The starting design is a nanobody that lies across a helix and a neighbouring strand of its target, a thioredoxin-like fold domain-containing protein from Cyanophyceae.

Target: MDTLNIEIIGLNTESRRLLENNVCTAVAKLGVPAKVNCNSDLGEINRRRLRCTPALIVNGQIICQGKILASKQIQSLLLESIG

Starting nanobody: QVQLQESGGGLVQAGGSLRLSCAASGGTSNIALMAWFRQAPGKAREFAAGILIDSGGTDYEDSVKGRFTISRDNAKNTMYLQMNSLKPEDTAVYYCAAMEGTRSGGEYELSPLGYWGKGTQVTVSS

This is the structural model for those sequences.
Amino acid sequence: MDTLNIEIIGLNTESRRLLENNVCTAVAKLGVPAKVNCNSDLGEINRRRLRCTPALIVNGQIICQGKILASKQIQSLLLESIG
Amino acid sequence: QVQLQESGGGLVQAGGSLRLSCAASGGTSNIALMAWFRQAPGKAREFAAGILIDSGGTDYEDSVKGRFTISRDNAKNTMYLQMNSLKPEDTAVYYCAAMEGTRSGGEYELSPLGYWGKGTQVTVSS
């Protein structure tokens, strides 16, 4: 039973907070344990070569950048990451 | 130990309204999200609506958007589901559920939905 490791990288803006809400909702709908780290460290943006924020990273893979995915979209993407 | 108690179910004609309540008690300080699920006879239980405790953000399944409204009374540890324009396909047992989670320094640690109520029956007749 693998815990999802989810990172949300970006400055603490309304957009990032909305993405946080949608991620938490998606995790709840999946029913798997998850650790969600919200990070506004500008060094991470550069180290990961992110082009846009907020960025959603699941188990080390960049899932999207510069978009606020709906919880249903995130749920589908998380299922693919499990699977 | 969190305990969840649903109320407000019943029989209603199509087009009518019901308001479900879910009272949470026990150690509720670590609840990150509360939600309503429903299970129609012979079908899998499905998500209907959810509310994130910290932000108040809400989400809805497409089939109930615009008709159902989830809300929470911060002072009472009670979540509500206002169901309007009810249809026969809304007939189901409605379950309140809660997900444990903590937030520290920008990090959530989220458990699966671990707390469930016993359910309340909603029946919509045509």

CDR3 pairs backbone to backbone with target A34, V36 and C38, while CDR1 and CDR2 rest on the helix between target N21 and K29. Framework residues reach target K29 and K72. Numbering is sequential along each chain, not an antibody scheme, and every substitution is in the nanobody. All structures and outcomes here are computed: likely, but unverified by experiment.

Step 1 is L52→T/R103→L/P112→F. L52 packs on target N21 and C24, R103 grazes target E20, and P112 lies against the target's G31–P33 loop. The modelled interaction gets weaker, and the nanobody cannot be placed reliably. Phenylalanine may fit poorly where a compact, rigid proline sat, but any of the three could be responsible.

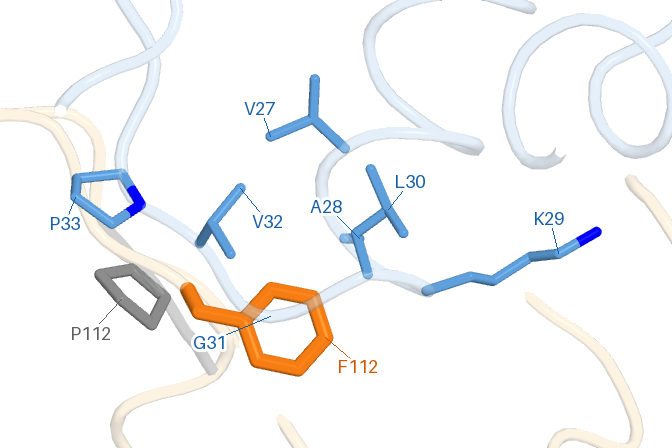
P112→F overlaid on the earlier pose beside target V27–P33, with the old side chain gray, the new one orange and target residues blue. Only one of the repeated predictions is pictured each time, with dashes for its possible hydrogen bonds; the discussion ignores those that don't recur across predictions.

Step 2, L110→G, removes a side chain that packs on target C24 and V27, at a position whose backbone bonds to target A34. This weakens the modelled interaction and leaves the pose uncertain. Glycine can still make backbone bonds, but probably leaves a hydrophobic gap and loosens the loop.

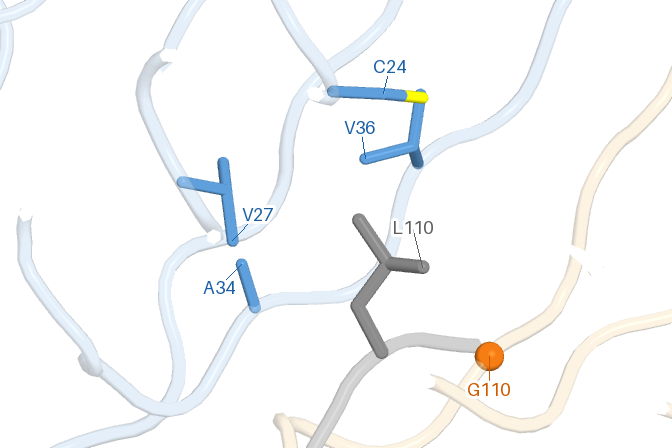
L110→G with target C24, V27, A34 and V36.

In step 3, S55→G/R103→G/L110→T alters the same leucine, the serine that hydrogen-bonds to target N21, and the arginine near target E20. The modelled interaction is weaker, with no dependable pose. A short, polar threonine plausibly fills leucine's place badly, though the new glycines may contribute.

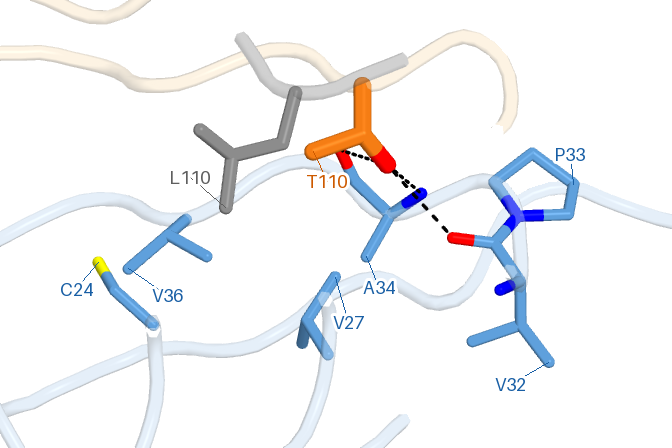
L110→T with target C24, V27, V32–A34 and V36.

Step 4 tries T102→K at a CDR3 position with no steady target contact. The modelled interaction is essentially unchanged. Lysine finds no partner either, and the starting design remains the running best.

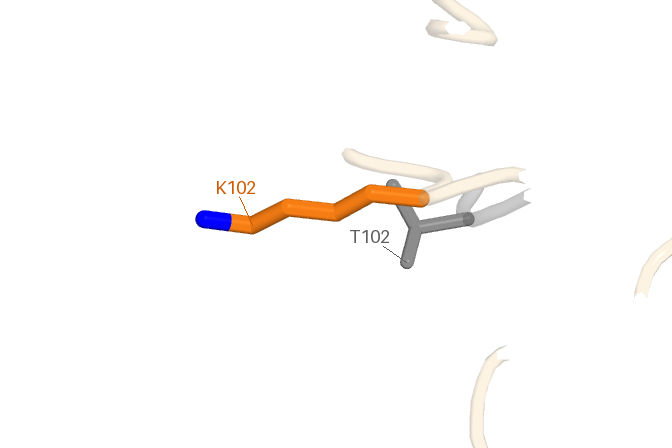
T102→K, with no target residue near enough to draw.

Step 5 is E107→Y, replacing a glutamate that packs on target K35 and forms a salt bridge with it. The modelled interaction gets stronger, and this becomes the running best. Tyrosine packs on target K35 and N37. A flat ring across these strand side chains is probably worth more than an exposed ion pair competing with water.

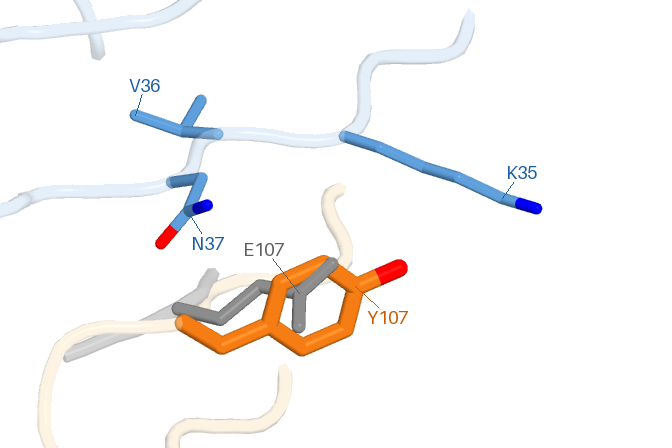
E107→Y with target K35, V36 and N37.

Step 6, M99→Q, changes a methionine resting on target A28. The modelled interaction gets much weaker, and no reliable pose emerges. In this version of the nanobody, the polar amide may lack a hydrogen-bond partner to repay its burial.

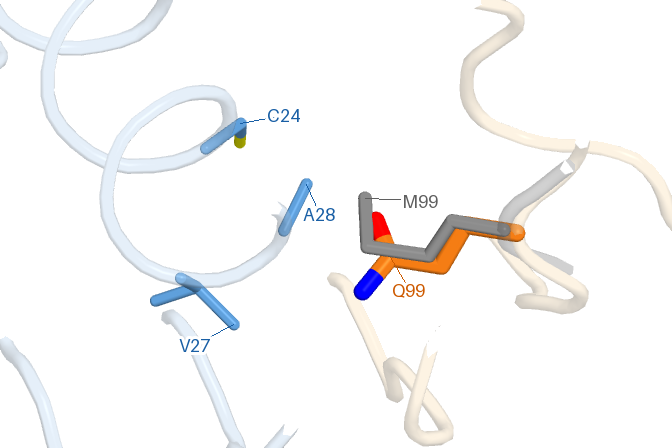
M99→Q with target C24, V27 and A28.

Step 7 combines M99→Q/G106→D, changing both that methionine and the glycine whose backbone pairs with target C38. Again the modelled interaction is far weaker and the placement uncertain. Glutamine alone was enough for such a drop, so this says little about aspartate.

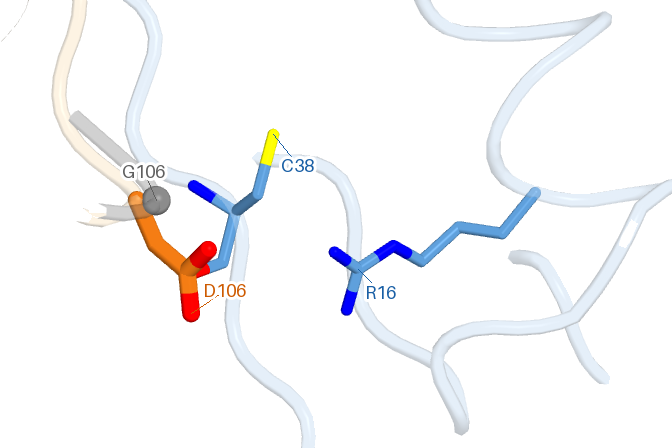
G106→D with target R16 and C38.

Step 8 is L33→I/Y108→K. In the running best, L33 packs on target T25 and A28. Y108 hydrogen-bonds to target E20, packs on target C24, V36 and C38, and pairs with the V36 backbone. The pair weakens the modelled interaction, and the pose is unresolved. Losing the ring's broad packing is a likely cause, though isoleucine's different branching may matter too.

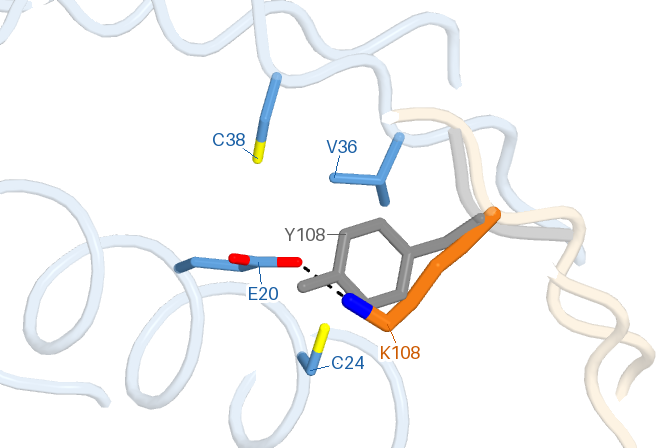
Y108→K with target E20, C24, V36 and C38.

Step 9 makes G106→D alone, at the backbone pairing with target C38. The modelled interaction holds about level, so the running best keeps its glycine. Aspartate preserves the pairing, packs on target C38 and forms a salt bridge with target R16. The cost of stripping water from those charges may cancel the gain.

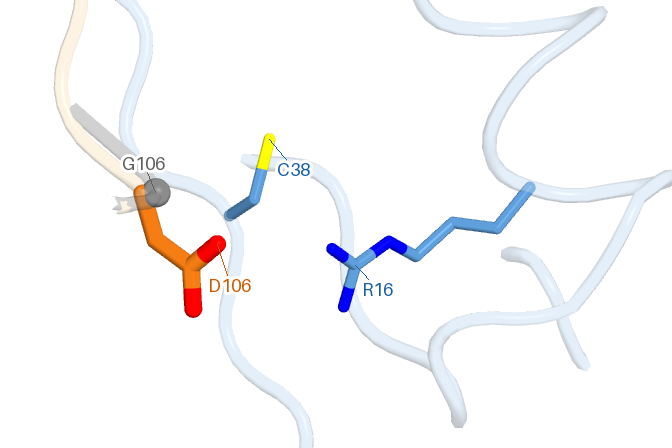
G106→D beside target R16 and C38.

Step 10, L33→K, replaces the leucine lying on target T25 and A28. A much weaker modelled interaction results, with no settled pose. These small, uncharged helix residues probably offer nothing to offset a partly buried charge.

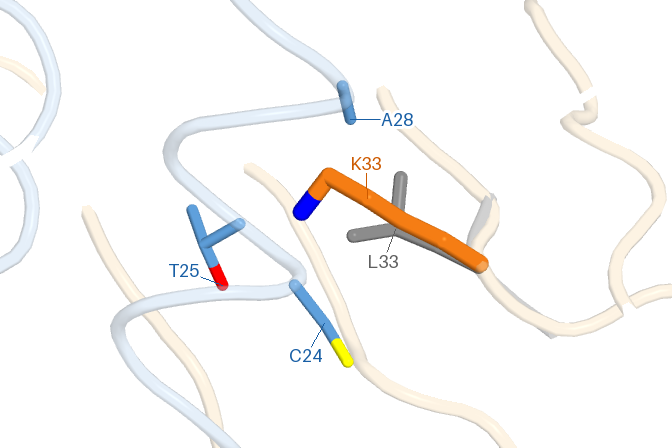
L33→K overlaid on the earlier pose, with target C24, T25 and A28.

Step 11 brings together A32→N/G106→D/S111→V. Of the old residues, only G106 steadily touches the target, at C38. The modelled interaction strengthens, and all three join the running best. N32 brushes target C24, D106 repeats its contacts with target R16 and C38, and V111 has no steady contact. Since aspartate alone was neutral, the other substitutions presumably contribute, perhaps by shaping the loops.

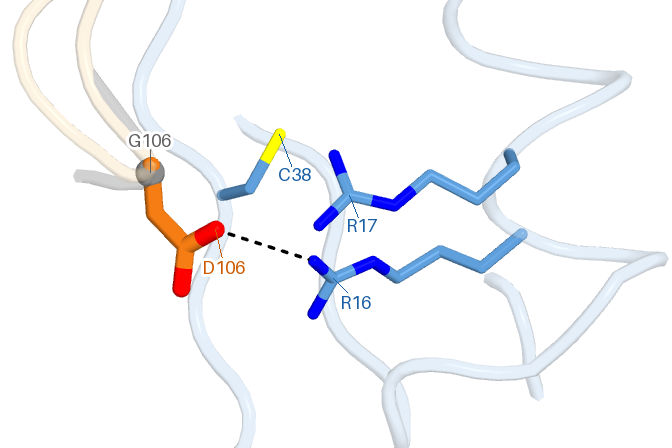
G106→D with target R16, R17 and C38.

Step 12, G57→S/G101→M, replaces two glycines that make no steady target contact. The modelled interaction gets stronger, and both are carried forward. S57 just reaches target N21, while M101 has no steady partner. Elsewhere, M99 gains packing on target C24, Y108 loses it, and D106 gives up its salt bridge to target R16. The loops may be stiffer, but the contacts do not clearly explain the gain.

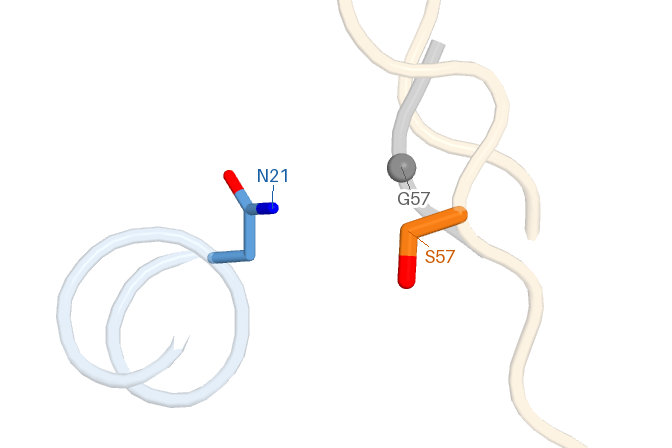
G57→S with target N21.

Step 13 is D106→F, where aspartate packs on target C38 and pairs with its backbone. The modelled interaction weakens sharply. The pairing survives, and L110 and P112 gain packing on target V36 and V27 respectively. However, Y107 comes off target K35, and Y108 loses its hydrogen bond to target E20. The bulky ring seems to shift a loop that accommodates glycine or aspartate.

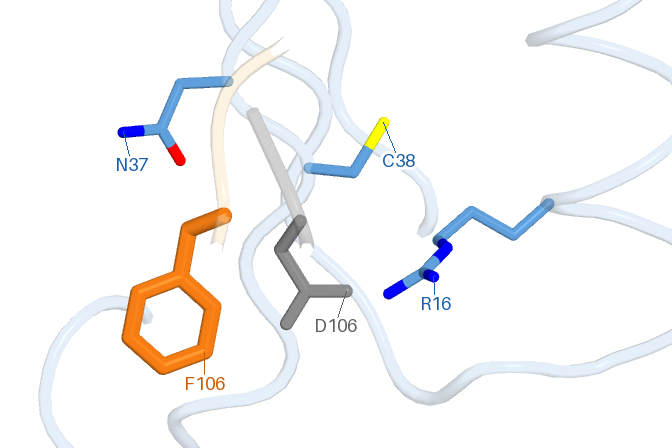
D106→F with target R16, N37 and C38.

Step 14 returns to M99→Q, with the methionine now packing on target C24 as well as A28. Here the modelled interaction gets stronger, and Q99 enters the running best. Glutamine keeps that packing and hydrogen-bonds to the backbone of target C24. The substitutions from steps 11 and 12 have probably brought the amide within reach of a partner, which would explain why the same change was so costly earlier.

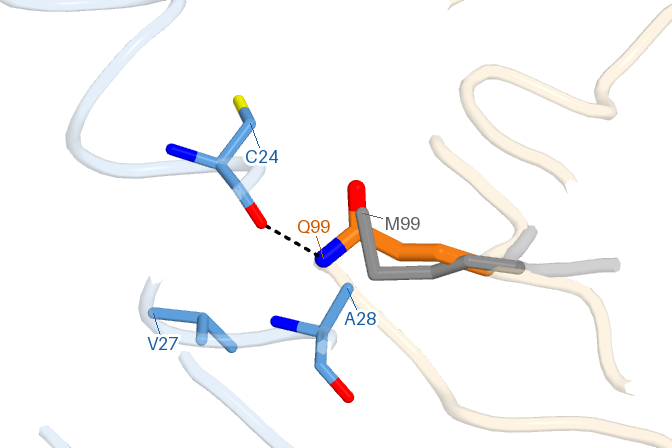
M99→Q beside target C24, V27 and A28.

Step 15 is L52→H/D59→G/Y108→I. L52 packs on target N21, and Y108 spans target E20, V36 and C38. D59 packs on target T25, forms a salt bridge with target K29 and hydrogen-bonds to target S71. The modelled interaction becomes far weaker, without a trustworthy pose. Glycine and isoleucine cannot supply the old side chains' polar bonds, but the blame cannot be apportioned.

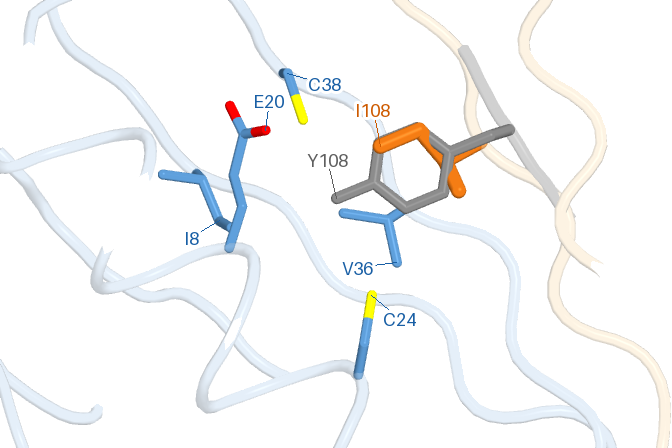
Y108→I with target I8, E20, C24, V36 and C38.

In step 16, L110→D/P112→I changes the leucine now nestled among target C24, V27, A34 and V36, and the proline against target G31–P33. The modelled interaction gets much weaker and the pose is undefined. Burying a carboxylate among nonpolar residues is probably expensive, and losing proline's rigidity may add to the cost.

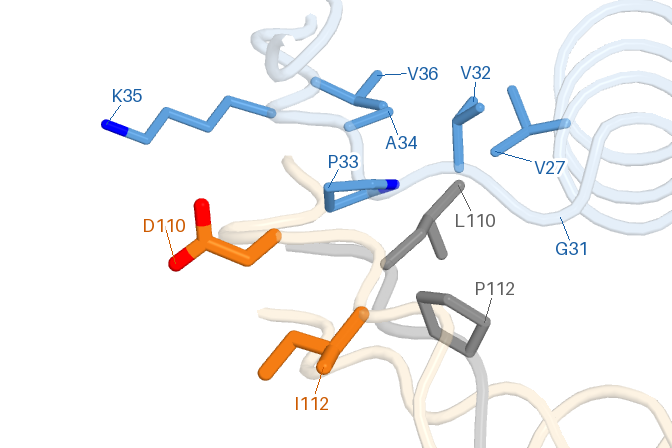
L110→D/P112→I overlaid on the earlier pose, with target V27 and G31–V36.

Step 17, L33→Y/L110→Y, exchanges the leucine on target T25 and A28 and the one between the target's helix and strand. This greatly weakens the modelled interaction, leaving no clear placement. Tyrosine may be too large for either site, or both.

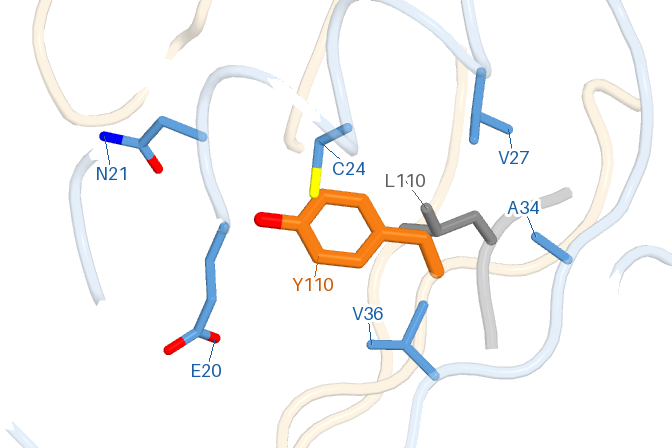
L110→Y overlaid on the earlier pose, with target E20, N21, C24, V27, A34 and V36.

Step 18 tries Q99→L, where glutamine packs on target C24 and A28 and bonds to the C24 backbone. The modelled interaction is much weaker. Leucine packs on target V27 and A28 but loses both the bond and the packing at target C24. Hydrophobicity alone seems insufficient, and the unbranched reach of glutamine or methionine may also matter.

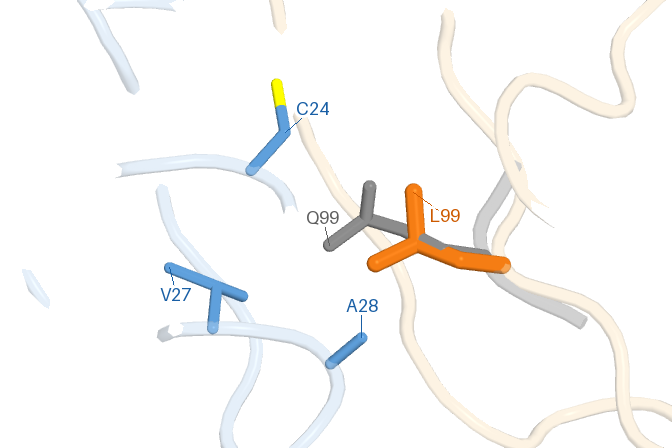
Q99→L with target C24, V27 and A28.

Step 19 is D59→T/L110→D/Y115→S. D59 engages target T25, K29 and S71, and L110 fills the hydrophobic patch around target V27. Y115 packs on target G31 and hydrogen-bonds to the backbone of target A28. The modelled interaction gets far weaker, and the nanobody has no reliable position. A lost salt bridge, a buried charge and a missing ring could each contribute.

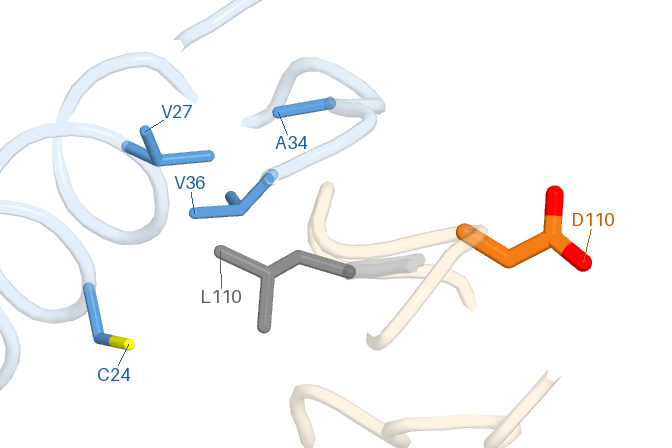
L110→D with target C24, V27, A34 and V36.

The best design overall is that of step 14, carrying A32→N/G57→S/M99→Q/G101→M/G106→D/E107→Y/S111→V. Its predicted interface is confident, and its modelled interaction is much stronger than the starting design's.

Final nanobody: QVQLQESGGGLVQAGGSLRLSCAASGGTSNINLMAWFRQAPGKAREFAAGILIDSGSTDYEDSVKGRFTISRDNAKNTMYLQMNSLKPEDTAVYYCAAQEMTRSGDYYELVPLGYWGKGTQVTVSS

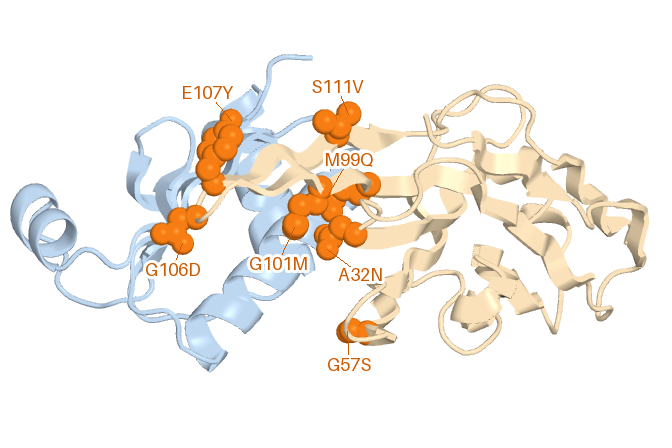
The whole final complex, with the target pale blue, the nanobody pale orange and side chains that differ from the start as orange spheres.

Against this target, the predictions favor a CDR3 that pairs with the strand from target A34 to C38 and packs into the space beside the helix. They favor leucine at nanobody position 110, facing target C24 and V27, and an uncharged leucine at 33, on target T25 and A28. Tyrosine at 107 suits target K35 and N37 better than glutamate does. Glutamine at 99 is preferred only once the surrounding loops appear to let it bond to the target C24 backbone. Nanobody L52, D59, Y108, P112 and Y115 also look worth keeping, though they were changed only in combinations.

The predictions argue against a charge at nanobody position 33, a bulky ring at 106 and leucine at 99. They also disfavor glycine at 110 and, less certainly, polar, charged or aromatic residues there. Exposed salt bridges seem to count for less than close packing and a well-placed hydrogen bond.